Engineer: The binder covers a stretch of tRNA-specific adenosine deaminase where a helix rich in lysine and arginine runs beside a cluster of loops.

The target sequence is: MTKDEKFMQEAISEALKAEQIGEVPIGAIIVVDDQIVSRAHNLRESEQRSIAHAELLAIDEACKATGSWRLEDAVLYVTLEPCPMCAGAIVLSRVKKVVFGAYDPKGGCAGTLMNLLDDERFNHQSEVIGGVLENQCGELLSQFFRNLRQRKKQAKSK

The starting minibinder is: NIDLTGMTDRQMFEEVQRIARAGDADAFDQAFAWFERNGIEPHGAFDPEEVHDLFMDLDAAEARQ

Predicted starting complex, target first:
Amino acid sequence: MTKDEKFMQEAISEALKAEQIGEVPIGAIIVVDDQIVSRAHNLRESEQRSIAHAELLAIDEACKATGSWRLEDAVLYVTLEPCPMCAGAIVLSRVKKVVFGAYDPKGGCAGTLMNLLDDERFNHQSEVIGGVLENQCGELLSQFFRNLRQRKKQAKSK
Amino acid sequence: NIDLTGMTDRQMFEEVQRIARAGDADAFDQAFAWFERNGIEPHGAFDPEEVHDLFMDLDAAEARQ
Repeated sequence: MTKDEKFMQEAISEALKAEQIGEVPIGAIIVVDDQIVSRAHNLRESEQRSIAHAELLAIDEACKATGSWRLEDAVLYVTLEPCPMCAGAIVLSRVKKVVFGAYDPKGGCAGTLMNLLDDERFNHQSEVIGGVLENQCGELLSQFFRNLRQRKKQAKSK
Repeated sequence: NIDLTGMTDRQMFEEVQRIARAGDADAFDQAFAWFERNGIEPHGAFDPEEVHDLFMDLDAAEARQ
């Protein structure tokens, strides 16, 4: 198992915490010098905050933990391709590398719809690797929505 | 029966959202059955948070009935 796969498993563990509290199961970690400096998962519904995405929360915590707004030595692992908001946060925090699991056909801005992380017009670019543990990361989302649908069917019958 | 054939992703979202906001749980499930029969993952056609919102819209509509 590669180093990137090992760290992606930690992001998956965070995604599973989101699922346990009824959030869309997206998880993220930030790694500096092969050590995890922050962990987060999706909290949009729990916090009623549109910006409470796994990536953005992990970046915020990493800045606090390292004492710097610059994350130039950091690798971000996230289970789903970053959206436009989080891709912007990645660029503005100078994250060195982003590793993501599943591609996002409708919102992905690290290669699918566009790639904000490698646009030469910005003063910073991040290395991007997608598809790490892709099937596991995608199945988190598929299973979550199948479970929601099943619960709706059971609740209706009562 | 729900048939979303020929709709764009935006049109499909708006139709399922209309169904959810009407509190029509049977039509809602039929829409997801249509996705399943056609090999469409809902979070591939919509943003994952938008899919979650459809379920929450249905819940809210049912609570008002």

How do they meet?

Analyst: Binder helices 2 and 4 set acidic side chains against target Arg149, Lys152 and Lys156. Helices 3 and 4 cover a hydrophobic patch around target Phe145, and helix 4 reaches on to target Arg44 and His53. Every structure and outcome here is computed, with no binding measurements behind it.

Engineer: The first round mutates the binder with Asp9Trp/Ala25Trp, in helices 1 and 2. What happens?

Analyst: A large predicted loss, with no reliable placement of the binder. Asp9 starts with a salt bridge to target Lys106, and Ala25 grazes target Lys156. Lost charge or added bulk could be responsible.

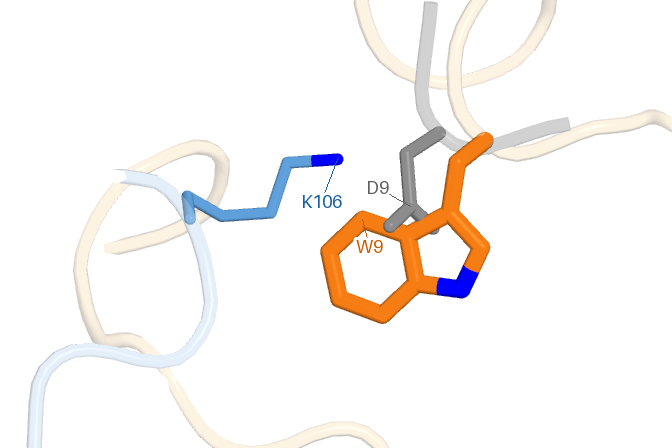
Asp9Trp overlaid on the earlier pose near target Lys106, with the old side chain gray, the new one orange and the target blue. Only one of the repeated predictions is pictured each time, with dashes for its possible hydrogen bonds; the text follows the consensus of the predictions, so the two can differ.

Engineer: And Phe32Leu/Pro48Leu, in helices 2 and 4?

Analyst: That gives a predicted loss. Leu32 still rests on target Arg149, and Leu48 adds target Val24 and Ile26 to proline's contacts with Leu141 and Phe145. However, binder Phe55 and Leu58 leave target Lys152, so extra packing at one end of helix 4 may unseat the other.

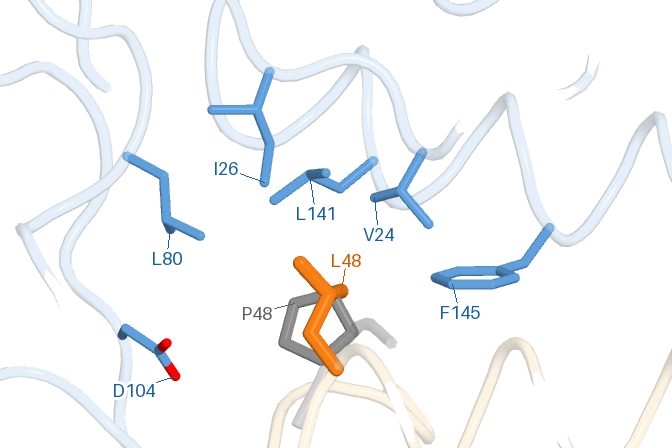
Pro48Leu among target Val24, Ile26, Leu141 and Phe145.

Engineer: What about Asp9Tyr/Phe55Trp?

Analyst: The predicted loss is large, and the pose is uncertain. Tyrosine cannot keep the salt bridge to target Lys106, and tryptophan may be too big where Phe55, in helix 4, lies against target Leu148, Arg149 and Lys152.

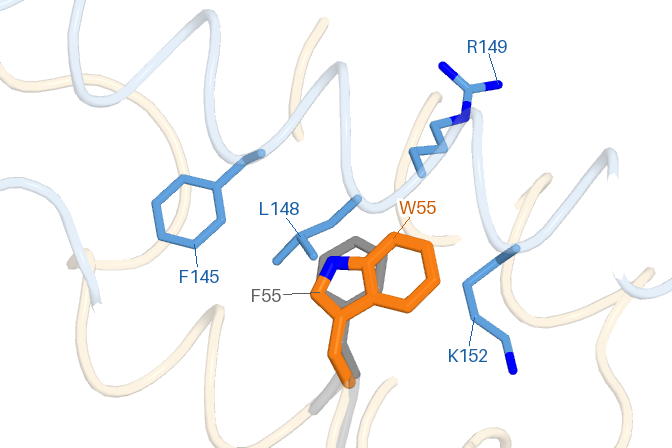
Phe55Trp overlaid on the earlier pose, by target Phe145, Leu148, Arg149 and Lys152.

Engineer: How does Phe32Trp/Asp53Pro fare?

Analyst: It brings a large predicted loss. Trp32 keeps the packing on target Arg149, but Pro53 gives up a salt bridge to target Arg44. Proline also lacks the backbone NH needed in the middle of helix 4, making it the likelier cause.

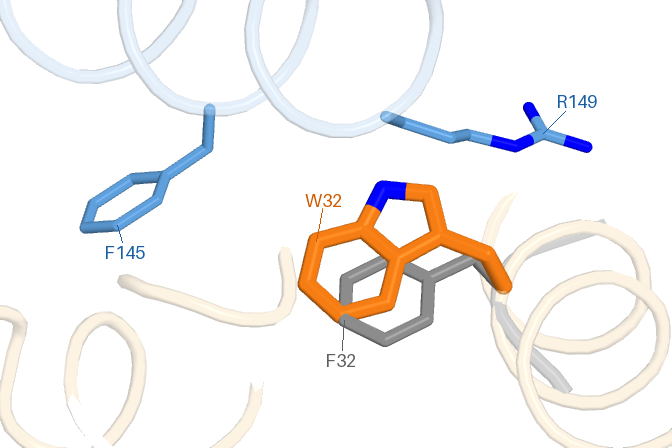
Phe32Trp beside target Phe145 and Arg149.

Engineer: And Asp29Glu/Phe32Trp, both in helix 2?

Analyst: A predicted gain, and this becomes the working design. Both positions keep their target partners: Glu29 pairs with Arg149 and touches Lys153, while Trp32 lies on Arg149. Binder His52 also picks up target Phe145. Longer reach or a broader ring might help, but the two effects are not separated.

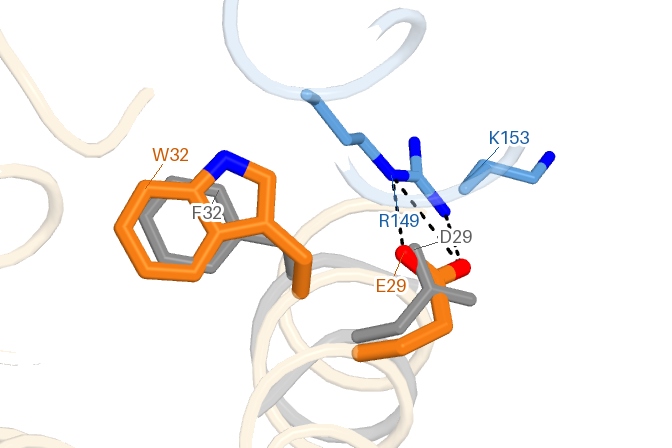
Asp29Glu/Phe32Trp with target Arg149 and Lys153.

Engineer: What does Glu36Gln/Gly44Thr do, in helices 2 and 3?

Analyst: It yields a predicted loss. Thr44 packs against target Pro105, which glycine hardly reaches, but Gln36 reduces a salt bridge with target Arg149 to a hydrogen bond. The lost charge may outweigh the new packing.

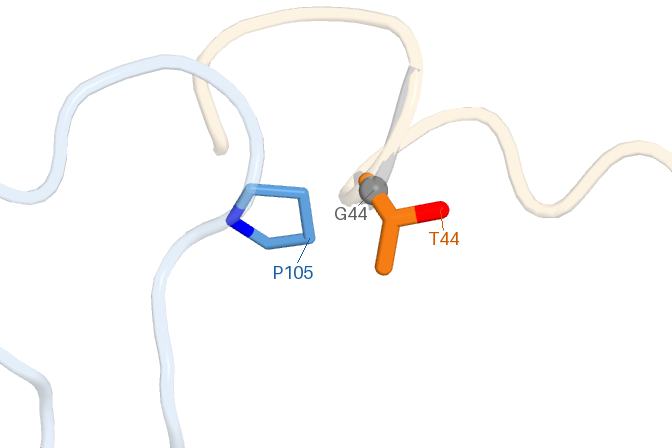
Gly44Thr beside target Pro105.

Engineer: How about Trp32Glu/His43Ile?

Analyst: A large predicted loss, without a dependable pose. Two rings disappear: Trp32 from target Arg149, and His43, in helix 3, from target Leu141, Ser142 and Phe145. Isoleucine also cannot replace histidine's hydrogen bond to Ser142. Either mutation could be at fault.

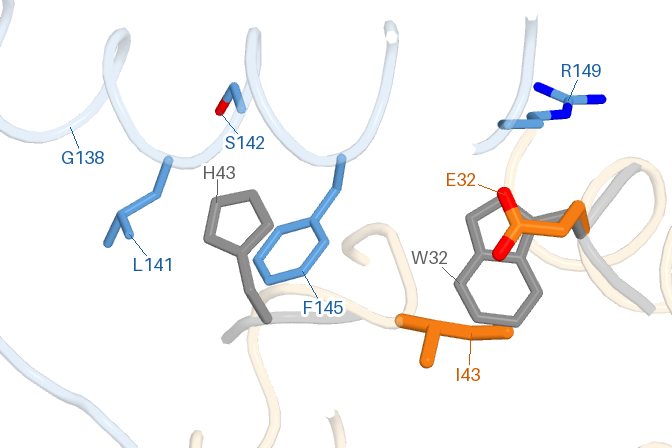
Trp32Glu/His43Ile overlaid on the earlier pose, with target Leu141, Ser142, Phe145 and Arg149.

Engineer: And Phe46Glu/Glu49Leu/Phe55Leu, across helices 3 and 4?

Analyst: Again the predicted loss is large and the pose unresolved. Phe46 only skims target Lys106, but Glu49 has a salt bridge to target Arg44 and a hydrogen bond to His53, and Phe55 spans target Phe145 to Lys152. Leucines offer neither those polar bonds nor the flat ring, though no single cause is isolated.

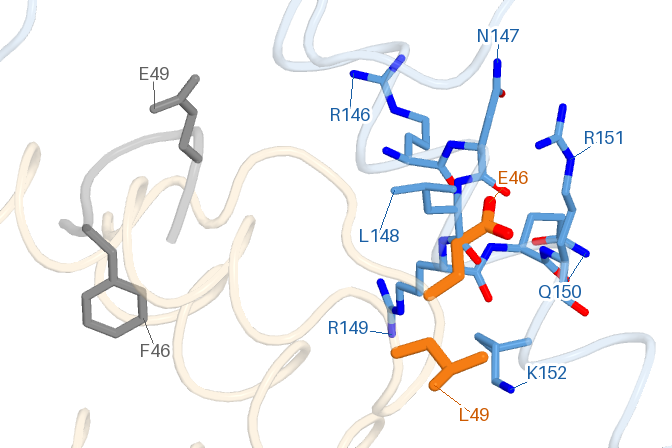
Phe46Glu/Glu49Leu overlaid on the earlier pose, with target Arg146 through Lys152 drawn.

Engineer: What follows from Asp26Glu/Glu62Trp, in helices 2 and 4?

Analyst: A predicted loss. Asp26 pairs with target Lys156 and Glu62 with target Lys152, whereas neither replacement holds a steady contact. Glu26 keeps the charge, so that bridge seems to depend on length too.

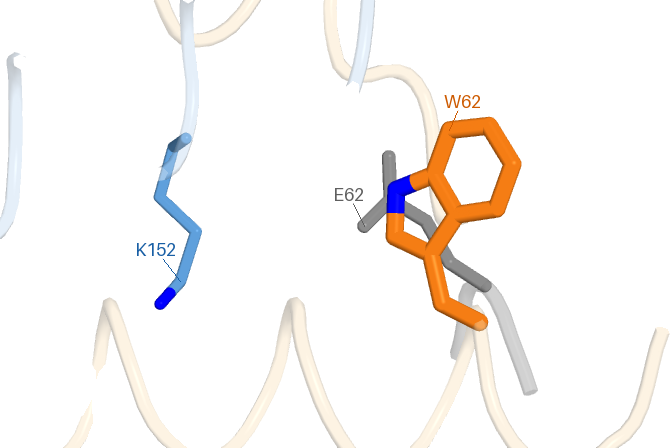
Glu62Trp near target Lys152.

Engineer: And His43Tyr/Glu49Asp?

Analyst: This round is a predicted loss as well. Tyr43 covers the same patch but drops the hydrogen bond to target Ser142. The shorter Asp49 keeps its polar bonds to target Arg44 and His53 but no longer packs against the histidine. Either could matter.

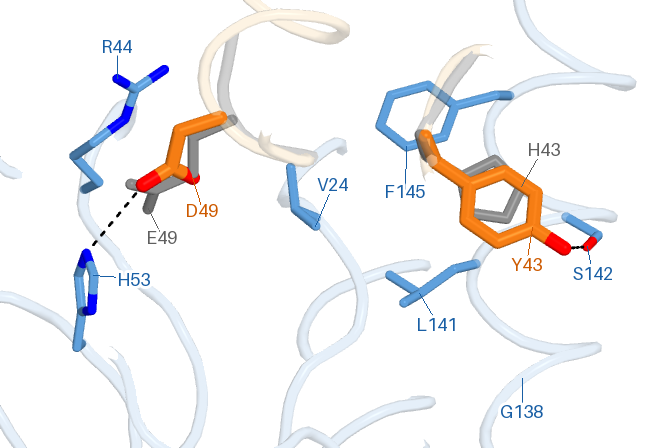
His43Tyr/Glu49Asp with target Arg44, His53, Leu141, Ser142 and Phe145.

Engineer: What about Trp32Phe/Gly44Leu/Glu49Tyr?

Analyst: A predicted gain, so all three join the working design. Phe32 stays on target Arg149, and Leu44 now packs against target Pro105. Tyr49 trades glutamate's polar bonds for wider packing across target Ile26, Asn42, Arg44 and His53. Binder Asp47 also loses its close approach to the like-charged target Asp104. Fuller coverage of the loops plausibly helps, but the credit belongs to the set.

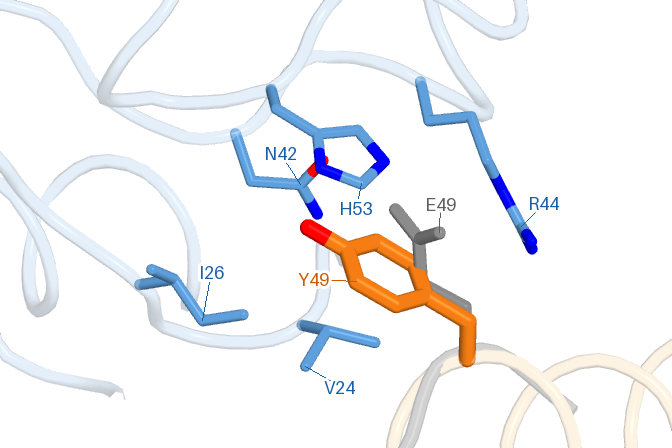
Glu49Tyr among target Val24, Ile26, Asn42, Arg44 and His53.

Engineer: How does Glu29Leu/Phe46Val/Glu62Asp compare?

Analyst: It shows a large predicted loss. Leu29 touches target Lys152, Lys153 and Lys156 but forfeits the salt bridge to Arg149. Asp62 still pairs with target Lys152, and Val46, like phenylalanine, scarcely meets target Lys106. The missing bridge is a plausible cause, though valine might also disturb the binder's own packing.

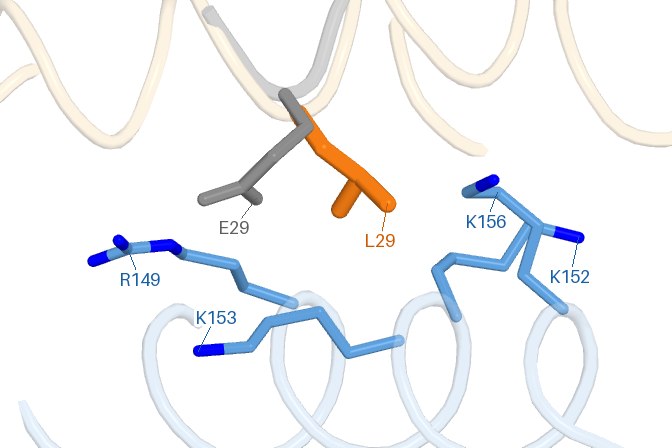
Glu29Leu with target Arg149, Lys152, Lys153 and Lys156.

Engineer: And Tyr49Phe/Met56Gln, both in helix 4?

Analyst: The prediction is about level, so the working design stays. Phe49 keeps tyrosine's contacts and adds target Val24, suggesting that the ring matters more than the hydroxyl. Gln56 keeps methionine's contact with target Glu45 and adds a hydrogen bond.

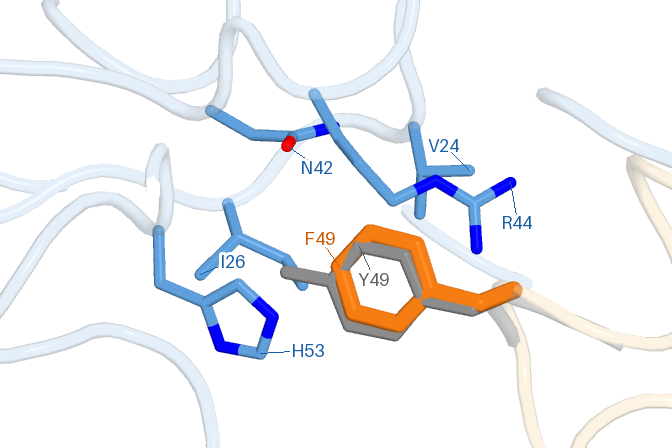
Tyr49Phe among target Val24, Ile26, Asn42, Arg44 and His53.

Engineer: What does Ala25Leu/Asp47Gly do, in helix 2 and the loop before helix 4?

Analyst: It makes a predicted gain, and both mutations carry forward. Leu25 offers target Lys156 a larger nonpolar surface than alanine does. Gly47 removes an acid that brushes target Asp104, perhaps easing repulsion or freeing the loop. The contacts don't fully explain it, since binder Asp9 loses its salt bridge to target Lys106.

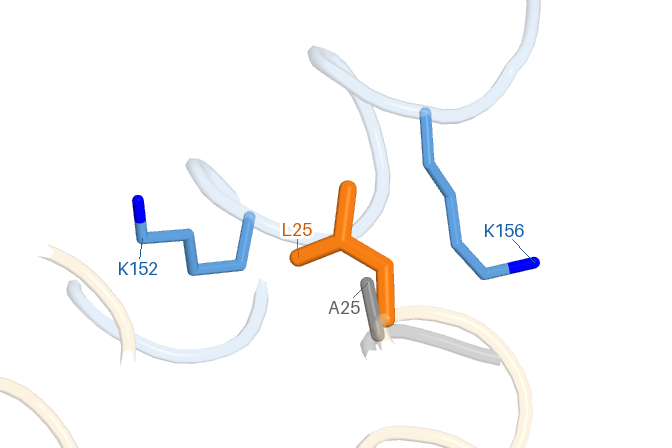
Ala25Leu beside target Lys152 and Lys156.

Engineer: And Leu25Tyr/His43Thr?

Analyst: Essentially no predicted change, and neither is kept. Tyr25 reaches target Lys152 as well as Lys156, though binder Asp26 loses its bridge. Thr43 retains target Leu141 and Phe145 but lets go of Ser142. Binder Glu41 hydrogen-bonds to that serine instead, which may compensate.

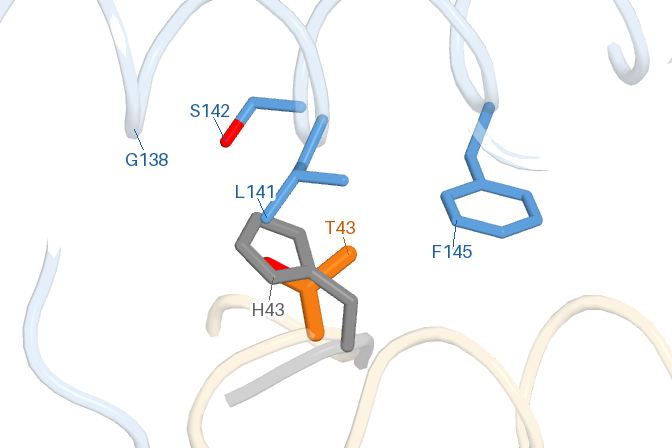
His43Thr with target Gly138, Leu141, Ser142 and Phe145.

Engineer: What about Asp26Tyr/Gly47Trp/Phe55Gln?

Analyst: The result is a large predicted loss. Trp47 gains contacts with target His53, Asp104 and Lys106, but Tyr26 loses the bridge to target Lys156, and Gln55 keeps only target Leu148. Binder Glu29 and Glu36 also lose their bridges to target Arg149. New loop contacts apparently cannot make up for a looser hold on the basic helix.

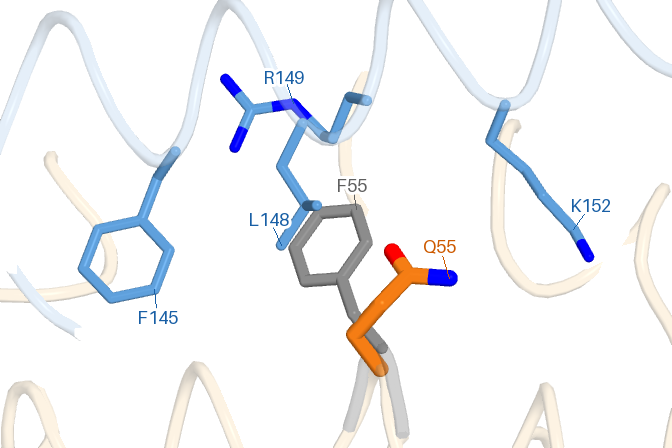
Phe55Gln with target Phe145, Leu148, Arg149 and Lys152.

Engineer: And Glu41His/Asp53Tyr, in a loop and helix 4?

Analyst: Another large predicted loss. His41 gives up only a faint contact with target Ser142, while Tyr53 loses the salt bridge to target Arg44 and packs on little in return. Binder His43 also loses its hydrogen bond, and binder Phe55 leaves target Phe145. Together with the proline variant, this suggests that Asp53 is worth keeping despite the nearby target Glu45.

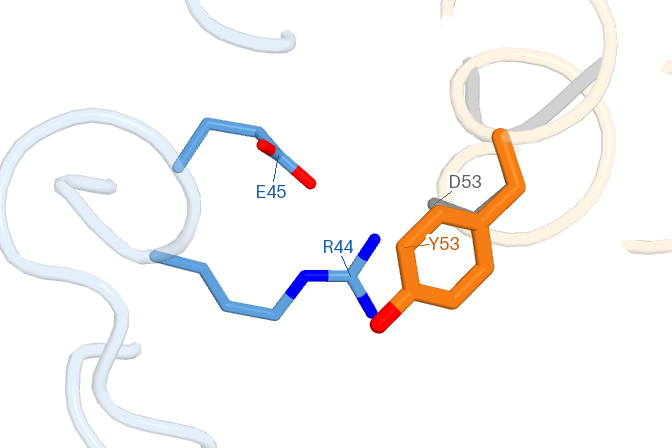
Asp53Tyr near target Arg44 and Glu45.

Engineer: Which design ranks highest overall?

Analyst: The one carrying Ala25Leu/Asp29Glu/Gly44Leu/Asp47Gly/Glu49Tyr, with position 32 back at phenylalanine. It is a large predicted gain over the start, and its interface is modelled with confidence.

Its sequence is: NIDLTGMTDRQMFEEVQRIARAGDLDAFEQAFAWFERNGIEPHLAFGPYEVHDLFMDLDAAEARQ

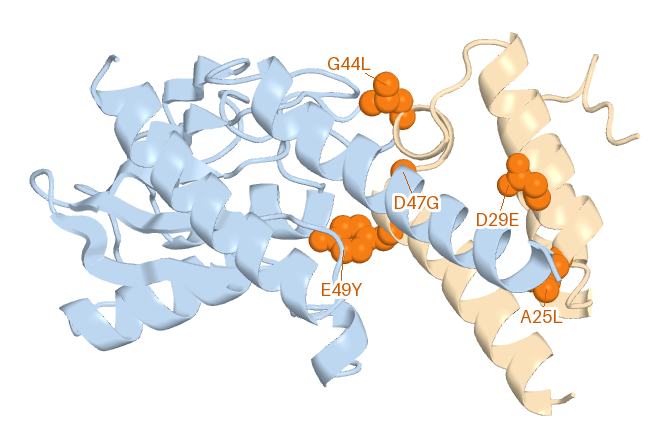
The final complex, with the target pale blue, the binder pale orange and side chains that differ from the start as orange spheres.

Engineer: So what does this target want from a binder?

Analyst: Along the basic helix, the predictions favor acids backed by nonpolar packing. Binder Glu29 and Glu36 pair with target Arg149, binder Asp26 with Lys156, and binder Asp59 and Glu62 with Lys152. An aromatic ring at binder position 32, phenylalanine at 55 and leucine at 25 lie against those long side chains.

Around target Phe145, they favor binder His43, Pro48, Val51 and His52, with a hydrogen bond to target Ser142 maintained. Toward the loops, the favored binder has leucine at 44, glycine at 47, tyrosine or phenylalanine at 49, and aspartate at 53 for target Arg44.

They disfavor removing the acids that face the basic helix or target Arg44, replacing binder Phe55, and putting proline in the middle of helix 4. Because every round combines mutations, each single-position preference remains an inference.